A surface built largely from methionine, proline and glycine poses an awkward chemical problem. Its side chains offer almost nothing to hydrogen-bond with, so a binder must rely on nonpolar fit and on whatever backbone is exposed. The site considered here, on a SnoaL-like polyketide cyclase from Chitinophaga, has two such loops, with a few charged and polar residues nearby. The binder is a nanobody. All structures and effects described come from a structure prediction model, and real binding may differ.

The target sequence, possibly one domain of the protein, is: MNKEIVKRFNEAFLEKGDLQAFDEIISPDFINHTAMPGISKGKDGILQLYRDVIQPALPDLRIEIYDMIAEGDTVVTRKAIIGTLHAPFMGMPGNGQQVIIPTIDIVKLKDGKYMEHWAERHIQQASI

The starting nanobody is: EVQLVESGGGLVQAGGSLRLSCVASGIHYITPPEAWYRQPPGNERDWVATIVPPVWKNADSVKGRFTVSRDNAKNTLYLQMNSLEPEDTATYYCWDFWIMIWGQGTLVTVSS

The predicted pose of the binder on its target:
Amino acid sequence: MNKEIVKRFNEAFLEKGDLQAFDEIISPDFINHTAMPGISKGKDGILQLYRDVIQPALPDLRIEIYDMIAEGDTVVTRKAIIGTLHAPFMGMPGNGQQVIIPTIDIVKLKDGKYMEHWAERHIQQASI
Amino acid sequence: EVQLVESGGGLVQAGGSLRLSCVASGIHYITPPEAWYRQPPGNERDWVATIVPPVWKNADSVKGRFTVSRDNAKNTLYLQMNSLEPEDTATYYCWDFWIMIWGQGTLVTVSS
Repeated sequence: MNKEIVKRFNEAFLEKGDLQAFDEIISPDFINHTAMPGISKGKDGILQLYRDVIQPALPDLRIEIYDMIAEGDTVVTRKAIIGTLHAPFMGMPGNGQQVIIPTIDIVKLKDGKYMEHWAERHIQQASI
Repeated sequence: EVQLVESGGGLVQAGGSLRLSCVASGIHYITPPEAWYRQPPGNERDWVATIVPPVWKNADSVKGRFTVSRDNAKNTLYLQMNSLEPEDTATYYCWDFWIMIWGQGTLVTVSS
């Protein structure tokens, strides 16, 4: 149910750039609580960063999900963002190196749509 | 370990200009920080500007006057401040969003 929606967001949107999946999953009332300062906390902010920053930096982006814990409307995901850096991203210069970026995110859903999101990343321990 | 060091602060006359620098040093995976904040005397830290190329954003209070930029080769974030007003008096901090660290701050005082 909620876990499958979160899996779809990671696999269809983040990994493959499926904008239809993005539009279906992200609520128009969505709030990203850990958005970069000055970037929209809403749906358009995530799309802007994905298309303009993330996809160009990590065109081969993969997500490896280690754990998912769901309670009520909340899903917590422990995962890693994996890929080859082609441009600066997440404080890294992007010299064509492989990276593994451990991530924990929290999503609150309503009616099968993302309503709220928090994420923390362990950048200082990212592998090459 | 990673350190952010701001410089370029000081006393400047209203209407003047100043350029702040923030140099990131530490382990080899660090690029320049992304954001500037400021803390006026007796107040909370306020967001000023963010750059994540090709995207950049400024707070409304500084639009048209402040420009954020970065030099990846020097691992440095810049803030060009023009048309300074006494209300811009604050300690300015750089912030690295991804590793969540602050610099030590540099004081800017704008006299009338």

Numbering runs sequentially along each chain, without an antibody scheme. At the outset, the binder's CDR1 lies against the target's 88–93 loop, its CDR2 and framework meet the 34–39 loop and a neighboring helix, and its CDR3 spans both loops. Each step makes one or more swaps in the baseline, the best design so far.

The first step is P32→W in the binder's CDR1, where the proline has no steady contact with the target. Computationally, the binder carrying this swap compares unfavorably with the baseline. The model cannot place it with confidence, so contacts offer no explanation. Proline restricts the backbone, and replacing it may unsettle the loop.

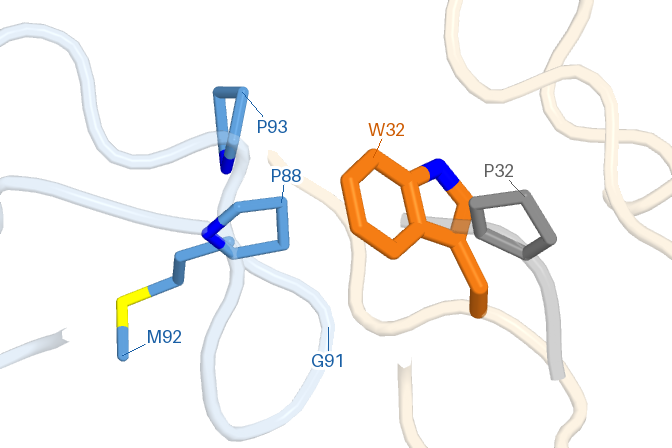
P32→W near target P88, G91, M92 and P93, with the old side chain in gray, the new one in orange and target residues in blue. These views use one predicted model apiece and draw its polar contacts as dashes; the text follows the consensus of the predictions, so the two can differ.

The next step pairs I27→S in CDR1 with T50→K in CDR2. The isoleucine makes no lasting target contact, while the threonine hydrogen-bonds to the backbone of target P37. What the pair produces is much weaker predicted binding, with no reliable pose. A long, charged lysine is probably a poor substitute for a short hydroxyl-bearing side chain, but the effects of the two swaps cannot be separated.

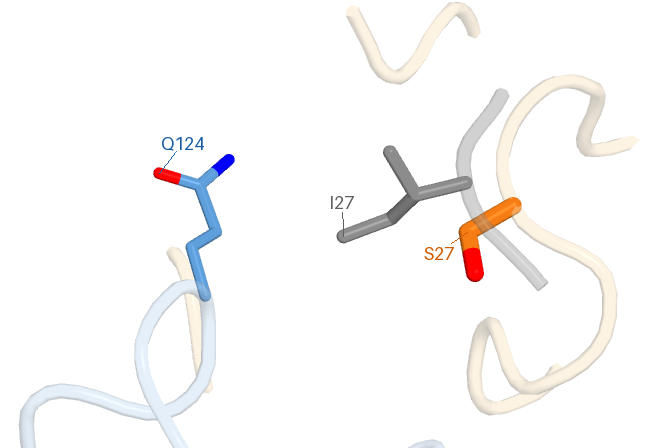
I27→S near target Q124, with the variant laid onto the baseline's pose.

T31→A in CDR1 comes together with I99→F in CDR3. T31 hydrogen-bonds to the backbone of target G91 and rests against G91 and M92, whereas I99 has no consistent partner. Introducing both decreases the predicted affinity and leaves the pose uncertain. Alanine lacks threonine's hydroxyl, which could matter beside exposed backbone, although the phenylalanine may be responsible instead.

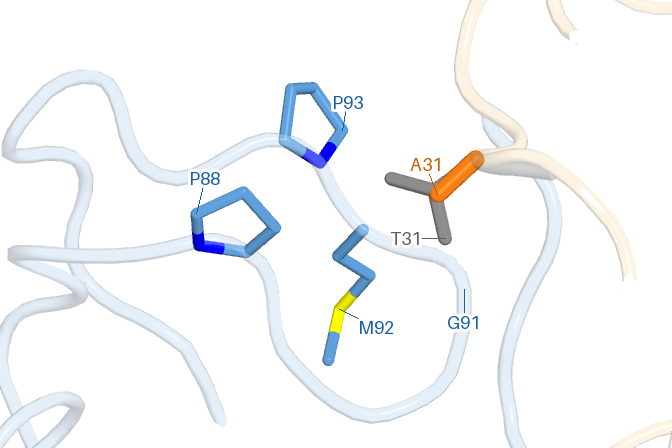
T31→A beside target P88, G91, M92 and P93.

K57→L replaces a CDR2 lysine that lies against target G38 and I39. In the model, this variant binds less well than the baseline, and no dependable pose emerges. Leucine might seem a natural neighbor for isoleucine, but a partly exposed position could prefer lysine's flexibility and charge.

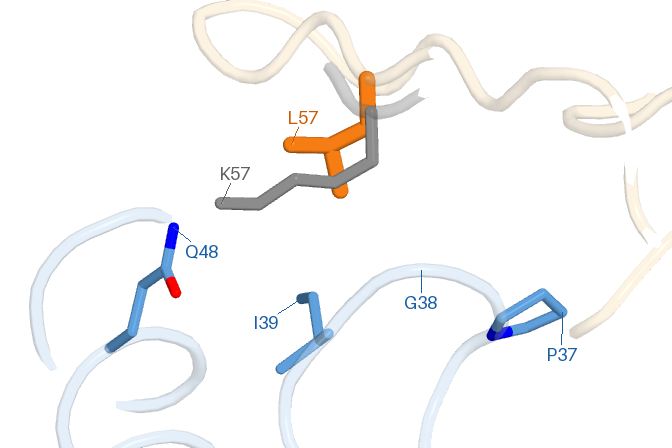
K57→L with target P37, G38, I39 and Q48.

Within CDR2, T50→Y is combined with V55→R. The threonine bonds to the backbone of target P37, and the valine touches target Q48. The predicted result is far weaker binding, without a well-defined complex. Both replacements are much larger than the originals, so crowding is plausible at either position. The starting design remains the baseline.

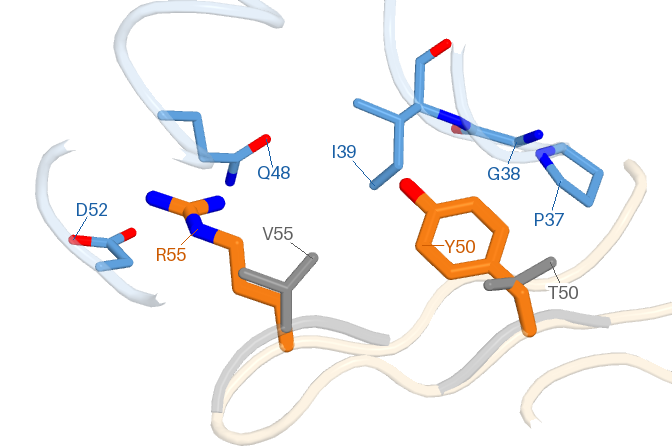
T50→Y and V55→R laid onto the baseline's pose, near target P37, G38, I39, Q48 and D52.

Y29→F and I30→A alter adjacent CDR1 residues. The tyrosine packs against target M92, and the isoleucine only grazes target G91. Together these swaps sharply decrease the computed affinity, and the binder's position becomes uncertain. One removes a hydroxyl and the other most of a branched side chain, and either loss might disturb how the loop sits.

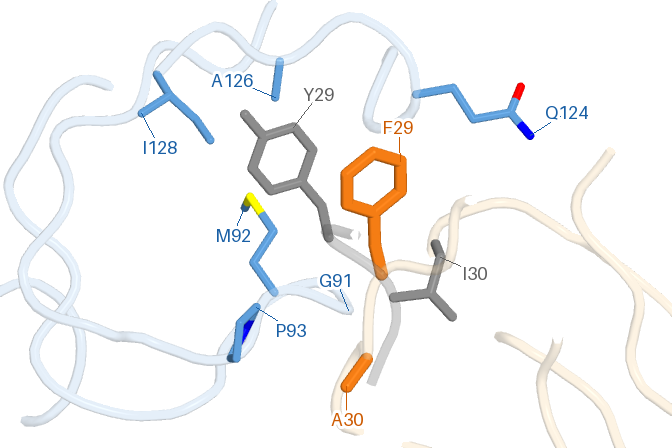
Y29→F and I30→A laid onto the baseline's pose, near target G91, M92, P93 and Q124.

W98→L changes a CDR3 tryptophan that contacts target M36, F89, M90, R121 and I123. Computationally, the leucine variant compares very unfavorably with the baseline and has no trustworthy pose. Leucine keeps the nonpolar character, but it probably cannot reach across both target loops as the broad indole ring does.

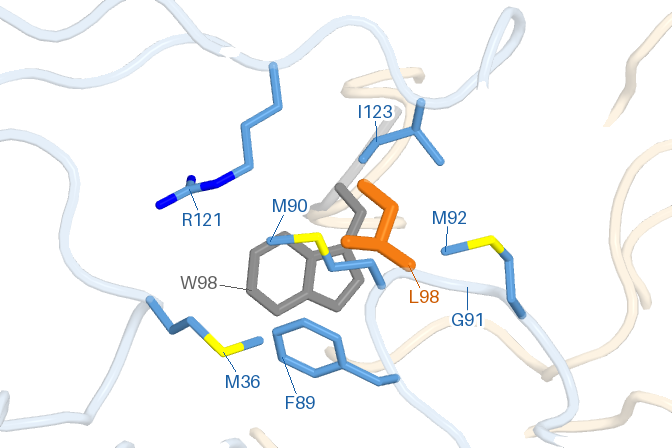
W98→L laid onto the baseline's pose, among target M36, F89, M90, R121 and I123.

Next door in CDR3, I99→Y replaces a residue with no steady hold on the target. What this swap produces in the model is much weaker binding, with the pose unresolved. No lost contact accounts for it. Since the earlier variant with phenylalanine here also fared worse, an aromatic ring may fit poorly in this part of the loop.

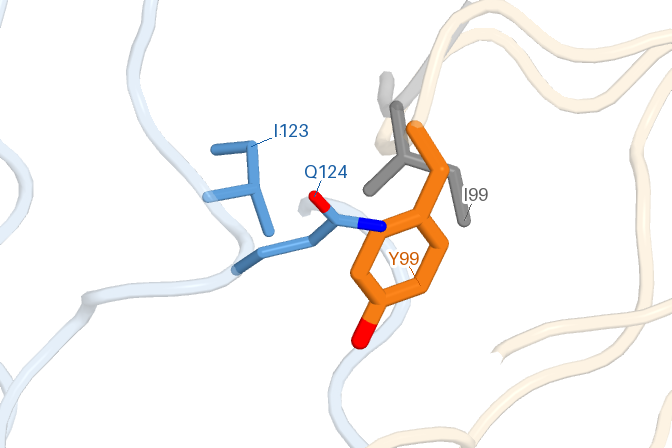
I99→Y laid onto the baseline's pose, near target I123 and Q124.

F97→Y adds a hydroxyl to a CDR3 ring that lies on target T34, A35 and M36. Introducing it increases the predicted affinity, and this variant becomes the baseline. The tyrosine packs against target A35, M36 and P37, and it hydrogen-bonds to target R121 and the backbone of target T34. The likely advantage is that the ring keeps its nonpolar seat while the added group finds polar partners within reach.

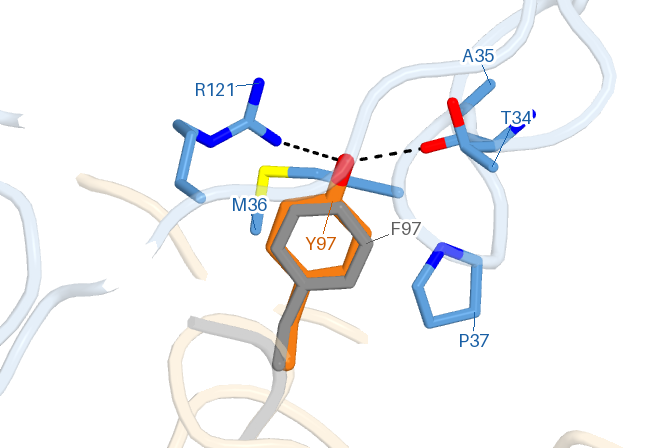
F97→Y with target T34, A35, M36, P37 and R121.

I30→V shortens a CDR1 side chain that, in the new baseline, touches target G91, M92 and P93. The binder carrying valine compares favorably in the calculation, and the swap is kept. V30 still meets target M92 and P93, and its backbone now hydrogen-bonds to that of target G91. Binder Y29 gains contact with target M90 and G91, and binder T31 with target P88. Removing one carbon seems to let the loops settle together while preserving a branched side chain, which the earlier alanine lacked.

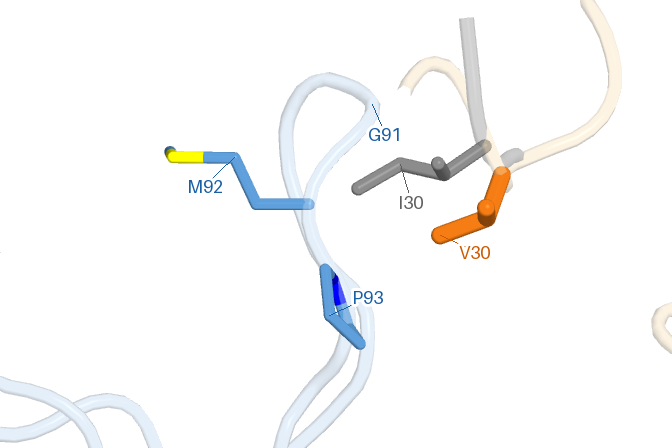
I30→V against target G91, M92 and P93.

P32→W is now tried on the baseline containing Y97 and V30, where the proline still has no regular target contact. The outcome is much weaker predicted binding, and the model settles on no clear pose. If proline helps shape CDR1, the adjustment at position 30 has not removed that need.

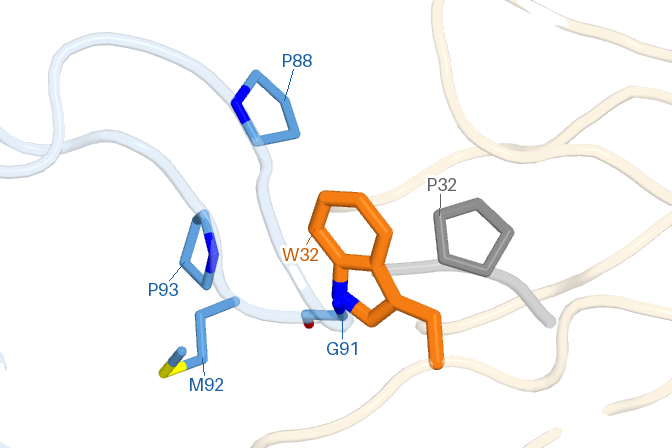
P32→W near target P88, G91, M92 and P93.

W98→Q puts a polar amide in place of the ring lying against target M36, F89, M90 and R121. This greatly decreases the computed affinity and leaves no credible pose. Glutamine could in principle hydrogen-bond to arginine, but like leucine it probably covers too little of this mostly nonpolar patch.

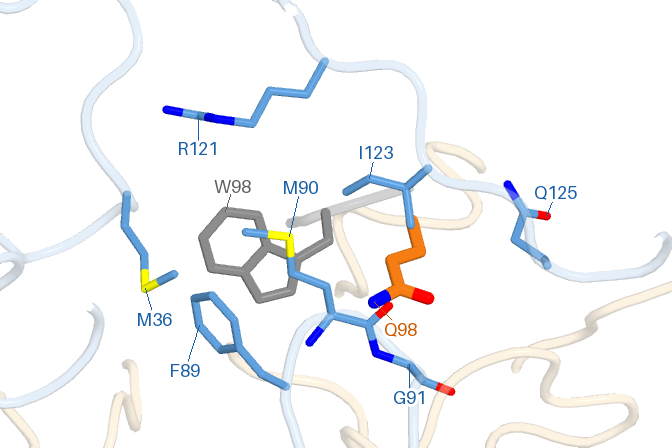
W98→Q laid onto the baseline's pose, among target M36, F89, M90 and R121.

V55→I lengthens the CDR2 side chain that touches target Q48. Computationally, this variant binds better than the baseline and replaces it. The isoleucine keeps Q48 and also reaches target I39 and V53, while binder W95 comes into contact with target P37. The added carbon appears to fill a small nonpolar space between loop and helix, one that might not suit the long, charged arginine tried earlier.

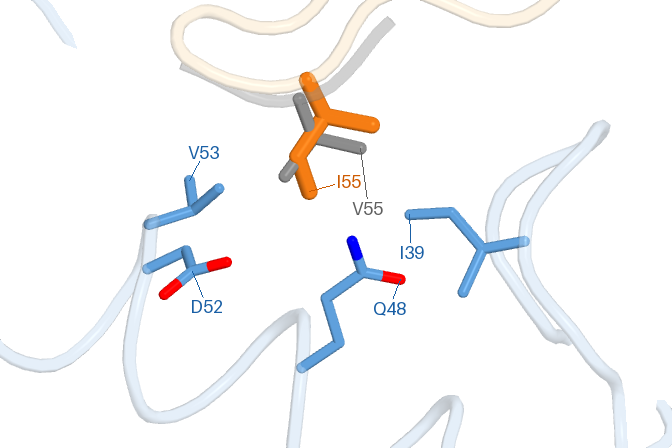
V55→I with target I39, Q48, D52 and V53.

With I55 in place, P32→W again replaces a proline that has no stable target partner. What it produces is weaker predicted binding. This time the pose can be read, and the tryptophan lies on target P88, G91, M92 and P93. However, binder Y29 loses target M90 and G91, and the backbone hydrogen bond between binder V30 and target G91 disappears. The new packing apparently costs more in loop fit than it returns.

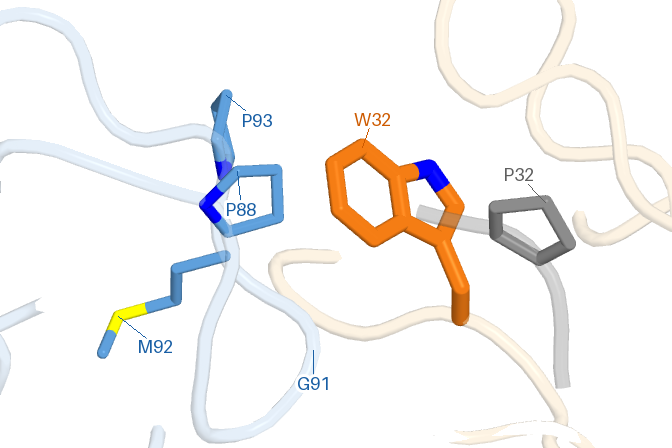
P32→W beside target P88, G91, M92 and P93.

P54→S changes a CDR2 proline that rests against target D52. Introducing serine lowers the predicted affinity by a large margin. The serine still touches D52, so the contacts do not explain the drop. Proline's ring may hold the CDR2 turn in a useful shape that a more flexible residue cannot maintain.

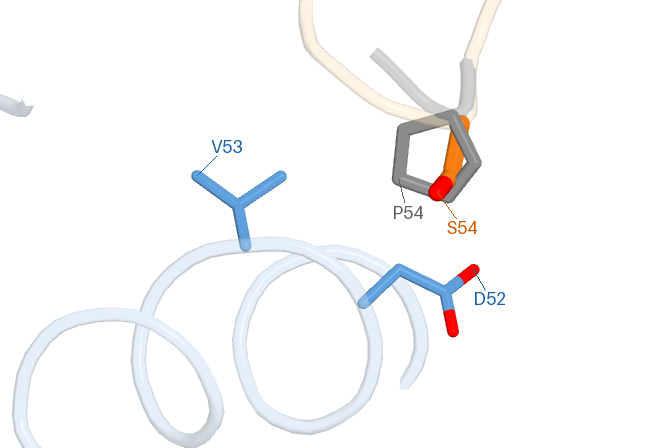
P54→S next to target D52 and V53.

P32→W and P54→S are then combined, removing both the CDR1 proline that lacks steady contacts and the CDR2 proline beside target D52. In the model, the double variant compares very poorly with the baseline and cannot be placed reliably. Each swap is unfavorable alone, and neither appears to compensate for the other.

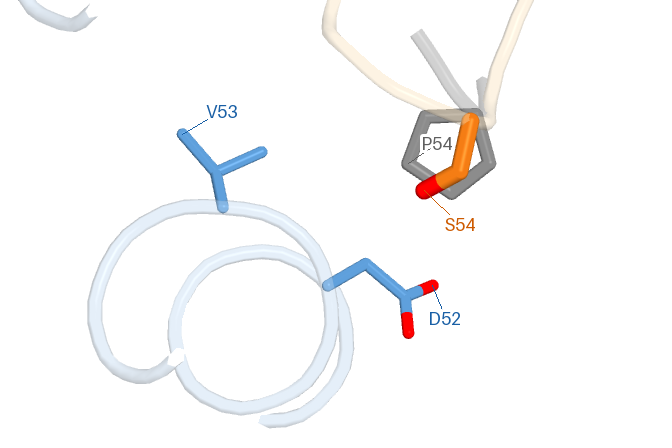
P54→S with target D52 and V53.

Another pairing joins P32→W with K57→S. The proline has no persistent target contact, and the lysine now only brushes target G38. The pair yields weaker computed binding. S57 hydrogen-bonds to the backbone of target G38, and W32 lies on target G91 and M92. Binder Y29 gains target Q125 but loses M90, binder I55 gains target L49, and binder V30 loses both target M92 and its backbone bond to G91. The CDR1 disruption resembles that caused by W32 alone, so the serine's own value remains unclear.

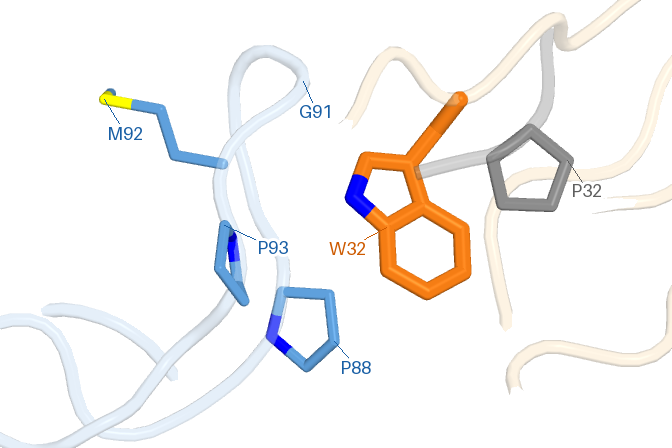
P32→W near target P88, G91, M92 and P93.

W98→V places a small branched side chain where the indole meets target M36, F89, M90 and R121. Introducing it steeply decreases the predicted affinity, and no convincing pose remains. With leucine, glutamine and valine all behaving alike, the requirement seems to be a large, flat surface, which hydrophobicity alone does not supply.

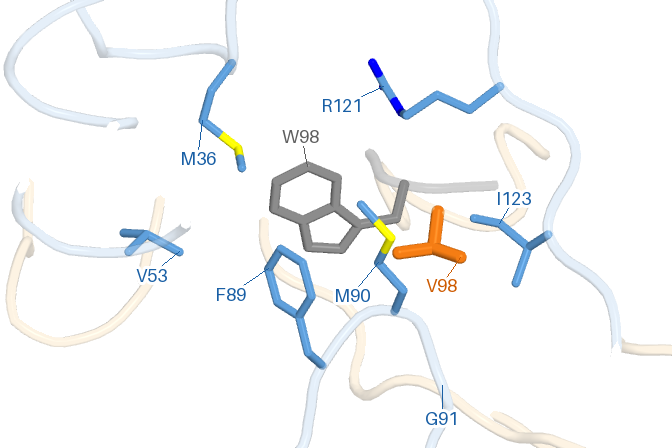
W98→V laid onto the baseline's pose, among target M36, F89, M90 and R121.

Y29→H is made together with A35→V, both in the binder's CDR1. The tyrosine contacts target M90 and G91, and the alanine barely reaches target P37. Computationally, the binder carrying both compares favorably with the baseline, and both are kept. H29 retains only G91, while V35 packs against target P37. The valine may fill a gap beside that proline, or the smaller ring may sit more easily at position 29, but neither swap is tested alone.

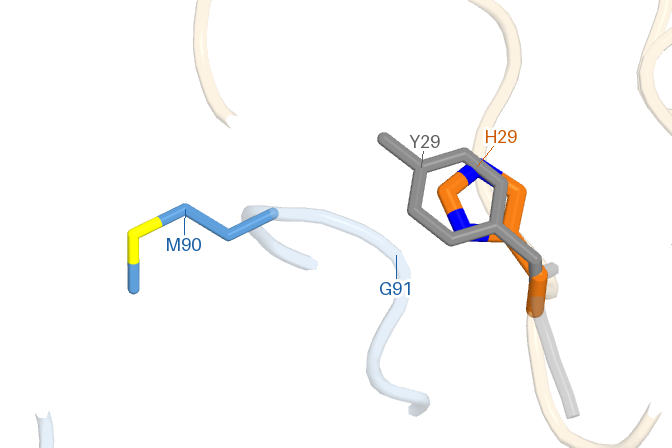
Y29→H beside target M90 and G91.

This design is the best overall. It carries Y29→H, I30→V, A35→V, V55→I and F97→Y, is predicted to bind far better than the starting nanobody, and has a confidently modelled interface.

Its sequence is: EVQLVESGGGLVQAGGSLRLSCVASGIHHVTPPEVWYRQPPGNERDWVATIVPPIWKNADSVKGRFTVSRDNAKNTLYLQMNSLEPEDTATYYCWDYWIMIWGQGTLVTVSS

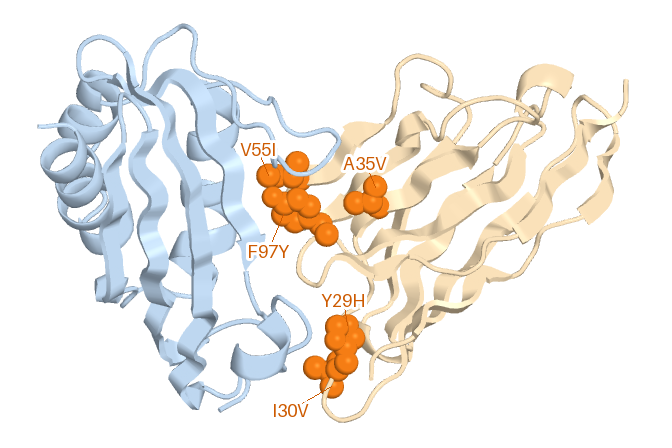
The final complex, with the target in pale blue, the binder in pale orange and side chains that differ from the start as orange spheres.

For this target, the predictions favor an aromatic core in CDR3. Binder position 98 calls for tryptophan, spanning target M36, F89, M90 and R121. Position 97 does better with tyrosine, which adds hydrogen bonds to target R121 and the T34 backbone. Around target P37, the best design sets binder V35, Y37, W47 and W95, with T50 bonding to the backbone.

On either side of this core, the model favors modest branched side chains. Valine at binder position 30, alongside T31, accompanies hydrogen bonding to the backbone of target G91. Isoleucine at position 55 reaches target I39 and Q48.

The predictions argue against shrinking binder W98, replacing P32 with tryptophan or P54 with serine, and putting leucine at 57 or tyrosine at 99. Large residues at position 50 are also suspect, though they appear only in paired swaps. Overall, the model favors small additions that meet a nearby partner, provided the binder's loops keep their fit against the target's backbone.